Engineer: The target is a MORN repeat protein from Kutzneria: MKRIHVFLDDSELDDSLRLVHDGEPFTGELINTYGETLIFLETYRDGWRDGPRREWYEDGTLKAEGMSRHSVAVGTHRRWHHNGRLAVEKVFDDEGDLISEQHWDSNGAPESFRSVGMPE

The starting nanobody, numbered sequentially rather than by an antibody scheme, is: QVQLQESGGGLVQPGGSLRLSCAASGRGVRRLLMGWFRQAPGKGREFVASIDWIDGDTDYTDSVKGRFTISRDNAKNTMYLQMNNLKPEDTATYYCARGLGSSWELDEEEVDHWGQGTQVTVSS

Here is the predicted structure of the unmutated complex.
Amino acid sequence: MKRIHVFLDDSELDDSLRLVHDGEPFTGELINTYGETLIFLETYRDGWRDGPRREWYEDGTLKAEGMSRHSVAVGTHRRWHHNGRLAVEKVFDDEGDLISEQHWDSNGAPESFRSVGMPE
Amino acid sequence: QVQLQESGGGLVQPGGSLRLSCAASGRGVRRLLMGWFRQAPGKGREFVASIDWIDGDTDYTDSVKGRFTISRDNAKNTMYLQMNNLKPEDTATYYCARGLGSSWELDEEEVDHWGQGTQVTVSS
Repeated sequence: MKRIHVFLDDSELDDSLRLVHDGEPFTGELINTYGETLIFLETYRDGWRDGPRREWYEDGTLKAEGMSRHSVAVGTHRRWHHNGRLAVEKVFDDEGDLISEQHWDSNGAPESFRSVGMPE
Repeated sequence: QVQLQESGGGLVQPGGSLRLSCAASGRGVRRLLMGWFRQAPGKGREFVASIDWIDGDTDYTDSVKGRFTISRDNAKNTMYLQMNNLKPEDTATYYCARGLGSSWELDEEEVDHWGQGTQVTVSS
């Protein structure tokens, strides 16, 4: 799978919000790094964000993860505190609408909860 | 080189509204995650709001939820912050910022480019 770097390679969003690289809608992975460590990865198909997205802390610990289809967030998106405890969980329906969102502090205590749309 | 230019600040009475704009220009203008920070006199710079440029997902600090709305216009390469029901504690210099984290984690340390700031003053 082709990889391009968000700062070192040329890319841009067109008027339809498709990622374009070398004059064409991009298929592959868009990454960022801290030194040689991968800290950001997004998957694209035909310029649309499609597939997994992930972020890491600079020590390689998972920071965030989620899924998109045709540039729409779907399913469960999670973010973790650096200590590995869950920090945020957002749930999107197949149309990309936010269904719920929950936050926890670094000790694992709930901080907030939102239910949006049809919480079934 | 990316340039971010804020505008729309000013003096307003409590309960009033302002709309801030952040125009992006320059080589390599690529907006994946953008947002607003603010710094009140004698305080550290704090996160206000962010938007994922592609899917439009937003996040807000608790003190502005329901009063502030972040948005973007891709054709104009411009992000906006609509600020309603302004309070004296909203008085600050507001900074446009670009980063690559998720829309709810635009950490100040992960911001790769800042605007020069625009002053918002809320007083009677």

Analyst: Every structure and binding effect discussed here is computed, not measured.

Engineer: What does W53Y/I54L/W104V do?

Analyst: Computed binding goes down sharply. In CDR2, Trp53 and Ile54 rest against target Leu13; in a shifted pose, Tyr53 only grazes target Arg49 and Leu54 moves to another patch. In CDR3, the small Val104 keeps none of tryptophan's contacts with target His77, Arg79, Val88 and Lys90.

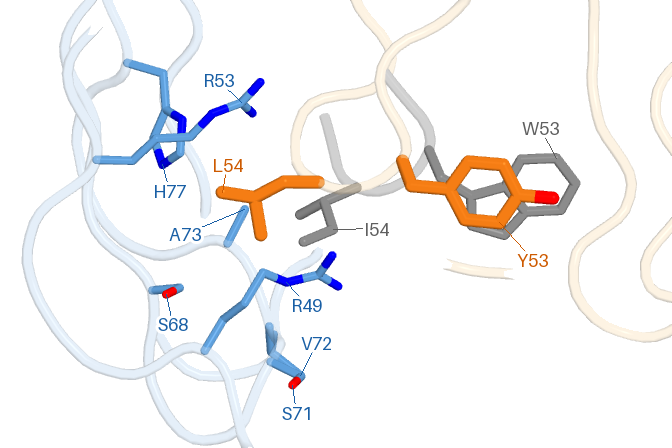
I54L and W53Y near target Arg49, Arg53 and His77, with the old binder laid onto the new pose, old side chains gray, new ones orange and target residues blue. Each close-up shows one of several predicted models, with close polar atoms joined by dashes; a bond that most other predictions lack is treated as absent in the text.

Engineer: What about R30H/D55N/G101H?

Analyst: The modelled interaction gets much weaker, and no reliable pose emerges. In the parent sequence, CDR1's Arg30 hydrogen-bonds to the backbone of target Val6, Asp9 and Ser11, while CDR2's Asp55 forms a salt bridge with target Arg49. Shortening the first, neutralizing the second or adding bulk at CDR3's Gly101 could each contribute.

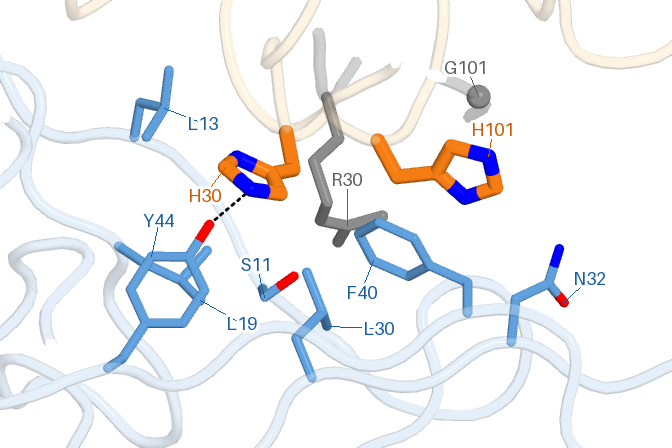
R30H and G101H near target Ser11, Leu13 and Phe40.

Engineer: How does R30Y/R98M/S102Y fare?

Analyst: It is predicted to be deleterious. The pose shifts, and Tyr30 trades arginine's hydrogen bonds for contact with target Leu13 and Leu19. In CDR3, Met98 loses a faint touch on target Phe7, and Tyr102 lies against target Arg53, Ala73 and His77, giving up serine's hydrogen bonds to target Glu55 and Arg79.

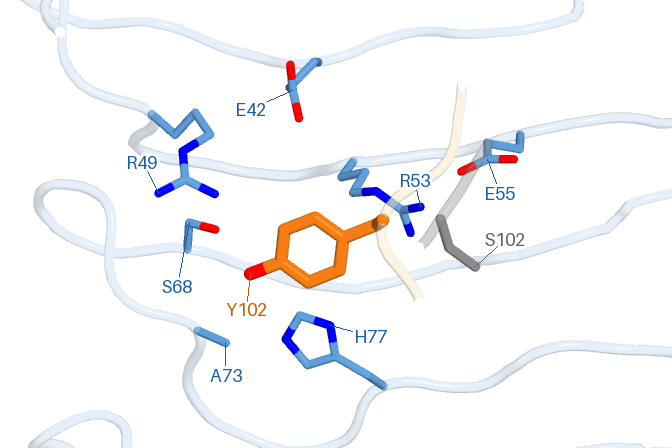
S102Y near target Arg53, Glu55, Ala73 and His77.

Engineer: And D55H/G101Y/W104L?

Analyst: Computed binding drops steeply. The variant removes the acid paired with target Arg49, enlarges Gly101 and replaces the broad ring of Trp104. Without a trustworthy pose, contacts cannot tell us which matters most.

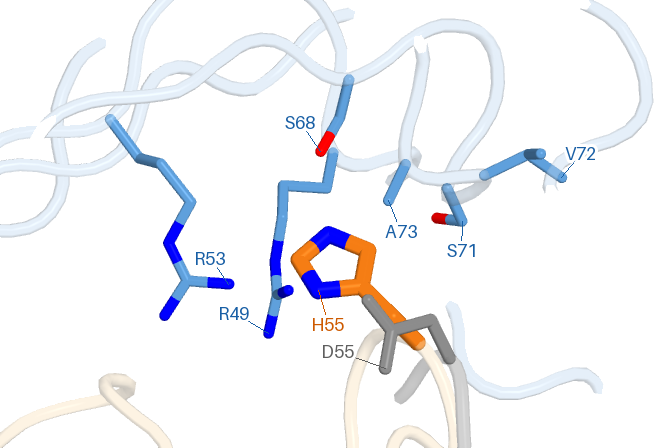
D55H near target Arg49 and Ser71, with the variant laid onto the earlier design's pose.

Engineer: What happens with D52E/E109Q/E110D?

Analyst: The modelled interaction gets weaker. CDR2's Asp52 pairs with both Arg49 and Arg53 of the target, whereas Glu52 keeps only the first, perhaps because the longer acid fits less well. In CDR3, position 109 has no stable contact either way, and Asp110 preserves the salt bridge to target Lys63.

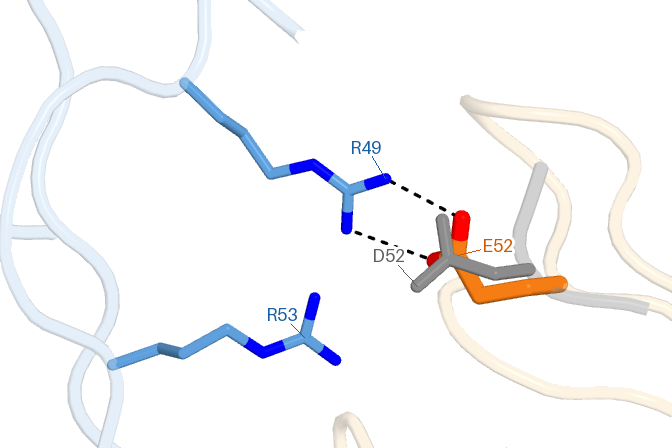
D52E beside target Arg49 and Arg53.

Engineer: What is the prediction for R30S/D55N/L100R?

Analyst: It is predicted to be strongly deleterious. Ser30 loses arginine's hydrogen bonds, neutral Asn55 merely brushes target Arg49, and CDR3's Arg100 gives up leucine's hydrophobic contact with target Phe7 without finding a new partner.

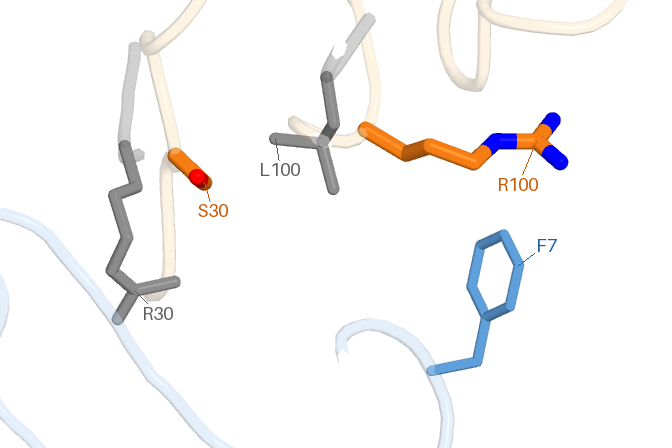
L100R and R30S with target Phe7, the old binder laid onto the new pose.

Engineer: How about R30L/E105D/E110D?

Analyst: Computed binding goes up, and this becomes the parent sequence. Leu30 exchanges arginine's hydrogen bonds for packing against target Glu12 and Leu13. The shorter CDR3 acids, Asp105 and Asp110, keep their salt bridges to target Arg79 and Lys63. A hydrophobic fit at position 30 is a plausible reason, though that mutation is not isolated.

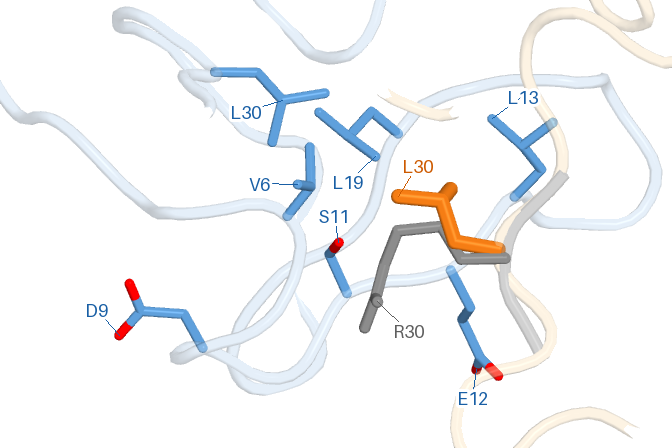
R30L near target Ser11, Glu12 and Leu13.

Engineer: What does D55S/R98K/W104Y do to that parent sequence?

Analyst: It weakens the modelled interaction. Ser55 loses the salt bridge to target Arg49, and Lys98 no longer grazes target Phe7. Tyr104 retains the hydrogen bond to target His77 that tryptophan makes in this parent, but swaps contact with target Arg53 for target Phe92.

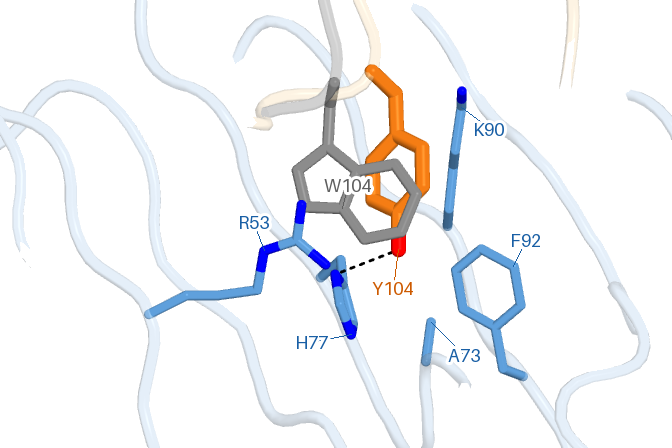
W104Y near target Arg53, His77 and Phe92.

Engineer: And I54V/D55N/D110L?

Analyst: Computed binding goes down a long way. The smaller Val54 still meets target Leu13 and Arg49 but loses target Tyr44. Asn55 and Leu110 forfeit salt bridges to target Arg49 and Lys63, which probably leaves those positive charges less well compensated.

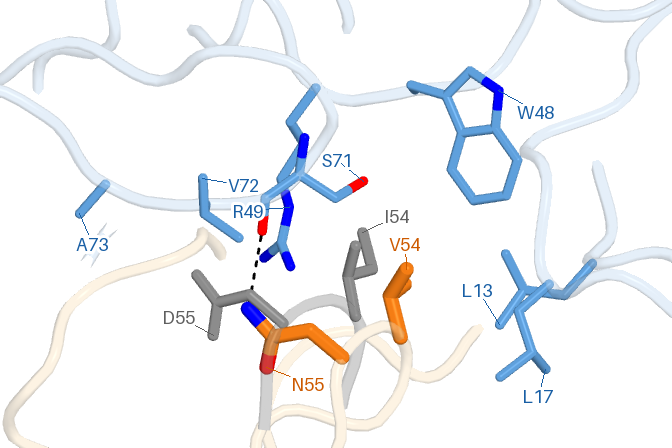
I54V and D55N near target Leu13, Arg49 and Ser71.

Engineer: What comes of L100E/G101I/W104F?

Analyst: This CDR3 variant is predicted to be deleterious. Glu100 loses leucine's contacts with target Val6 and Phe7, a nonpolar patch that likely suits an acid poorly, although Ile101 now reaches that valine. Phe104 stays against target Arg53, but its ring has no donor to maintain the hydrogen bond to target His77.

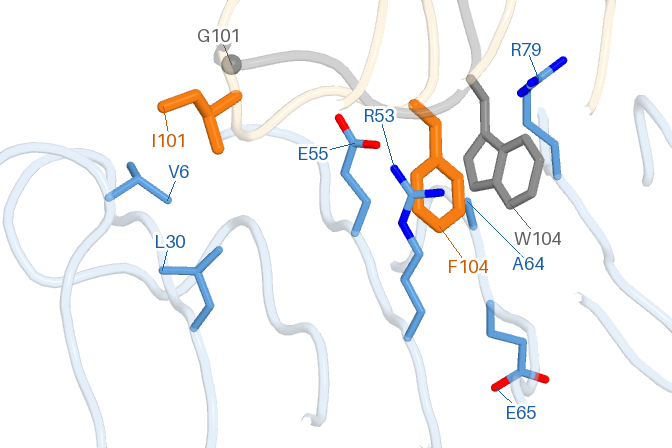
W104F and G101I near target Val6, Arg53 and Ala64, with the old binder laid onto the new pose.

Engineer: How does L30S/L100R/E109Q compare?

Analyst: It is predicted to be about neutral, so the parent sequence stays. Ser30 loses the packing against target Glu12 and Leu13, and Gln109 loses a marginal contact with target Lys63. The pose shifts, and this time Arg100 finds partners: it lies along target Ile39, pairs with target Glu58 and makes a backbone hydrogen bond to target Asn32. Gains and losses may cancel.

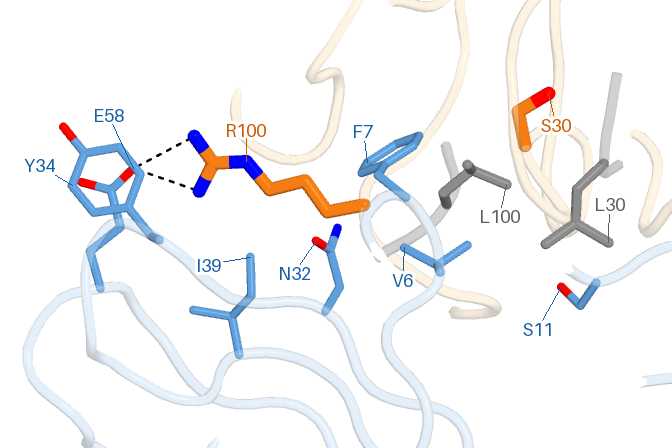
L100R and L30S near target Ser11, Asn32, Ile39 and Glu58.

Engineer: What about R31I/L100K/D112E?

Analyst: The modelled interaction gets stronger, and all three mutations carry forward. Lys100 leaves target Val6 and Phe7 for contact with target Ile39, a salt bridge to target Glu58 and a backbone hydrogen bond to target Asn32. Its long carbon chain and charged tip seem suited to that site. In CDR3, Glu112 keeps the contact with target Phe7 and adds a hydrogen bond to the same asparagine, perhaps through its extra reach. CDR1's residue 31 only skims target Leu13, before and after.

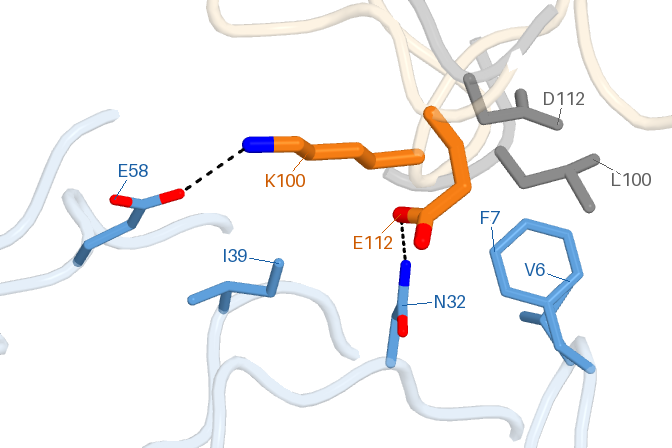
L100K and D112E near target Phe7, Asn32, Ile39 and Glu58.

Engineer: What does I31V/I54D/H113V give?

Analyst: A much weaker modelled interaction. Val31 gains contacts with target Leu13 and Arg49, and Asp54 forms a salt bridge to that arginine, but isoleucine's packing against target Leu13 and Tyr44 disappears. CDR3's Val113 loses histidine's contact with target Phe7, and binder Leu30 sheds contacts as the pose shifts. The new charge pair apparently cannot repay the lost packing.

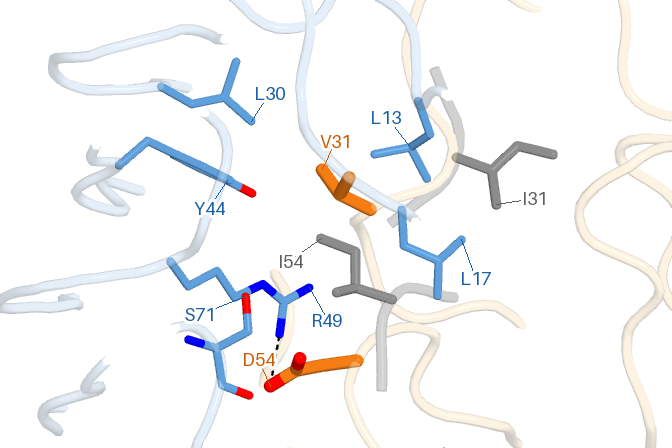
I54D and I31V near target Leu13, Tyr44 and Arg49.

Engineer: And W104Q/E112L/H113F?

Analyst: Computed binding goes down. Leu112 and Phe113 both remain against target Phe7, but leucine's side chain cannot make glutamate's hydrogen bond to target Asn32. Position 104 has only glancing contact in both this parent sequence and the variant, so its part is unclear.

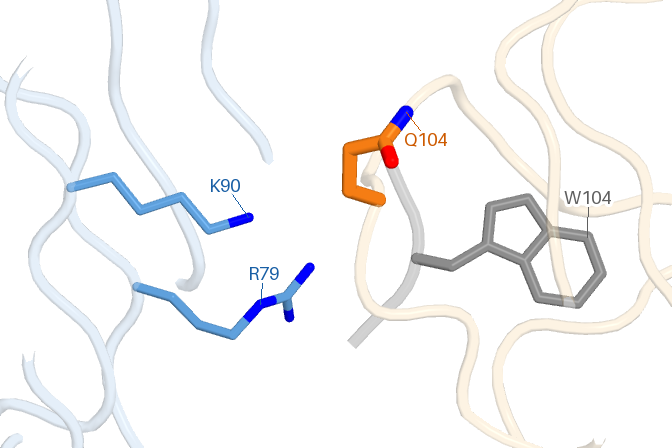
W104Q near target Arg79 and Lys90.

Engineer: How does G28N/V29L/D107R fare?

Analyst: It is predicted to be beneficial and becomes the parent sequence. None of the replaced residues has a stable contact. In CDR1, Asn28 now hydrogen-bonds to the backbone of target Phe7 and touches target Asp9, while Leu29 brushes target Ser11. CDR3's Arg107 lies against target Arg79 despite their like charges; a new salt bridge from binder Glu109 to that target arginine may offset the repulsion.

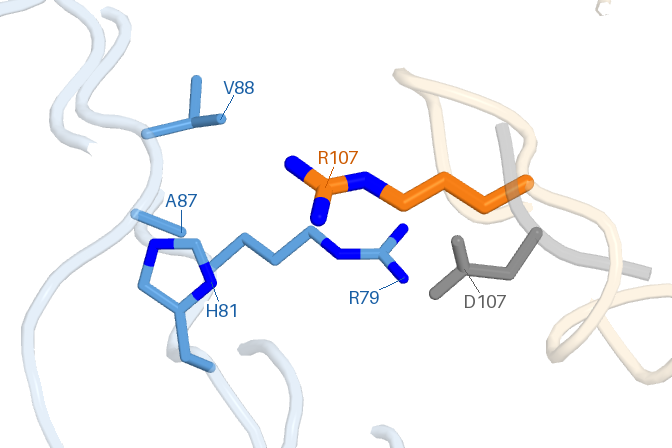
D107R near target Arg79, His81 and Val88.

Engineer: Which design is best overall?

Analyst: That one, with computed binding far above the start. It carries G28N/V29L/R30L/R31I/L100K/E105D/D107R/E110D/D112E, and its sequence is: QVQLQESGGGLVQPGGSLRLSCAASGRNLLILLMGWFRQAPGKGREFVASIDWIDGDTDYTDSVKGRFTISRDNAKNTMYLQMNNLKPEDTATYYCARGKGSSWDLREEDVEHWGQGTQVTVSS

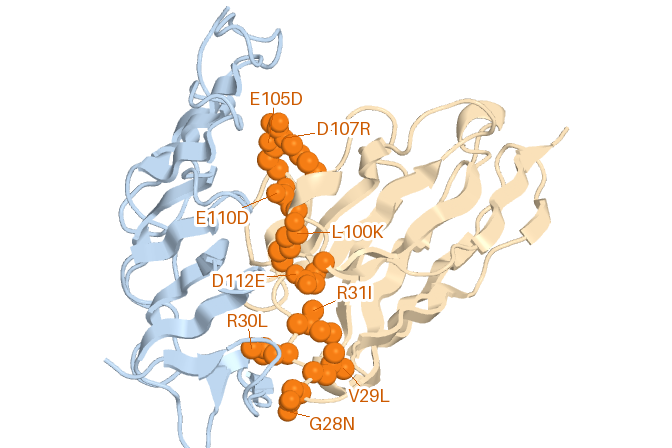
The whole final complex, with the target pale blue, the binder pale orange and side chains that differ from the start as orange spheres.

Engineer: What does this target want from a binder?

Analyst: The mutations come in groups, so individual preferences are inferences. The predictions favor hydrophobic Leu30, Trp53 and Ile54 around target Leu13, with short acids at 52 and 55 facing target Arg49 and a hydrogen-bonding residue at 28 by the backbone of target Phe7.

In CDR3, they favor a long positive side chain at 100 for target Ile39 and Glu58, small polar Ser102 by target Glu42 and Arg53, and tryptophan at 104 against target Arg53, His77 and Lys90. Acids at 109 and 110 complement target Arg79 and Lys63. Arg98, Glu112 and His113 gather around target Phe7, with the glutamate also bonding to target Asn32.

The predictions argue against replacing Ile54, Asp55 or Trp104, since every variant that does so lowers computed binding. With less evidence, they also disfavor lengthening Asp52, enlarging Ser102 or swapping the acids at 110 and 112 for leucine.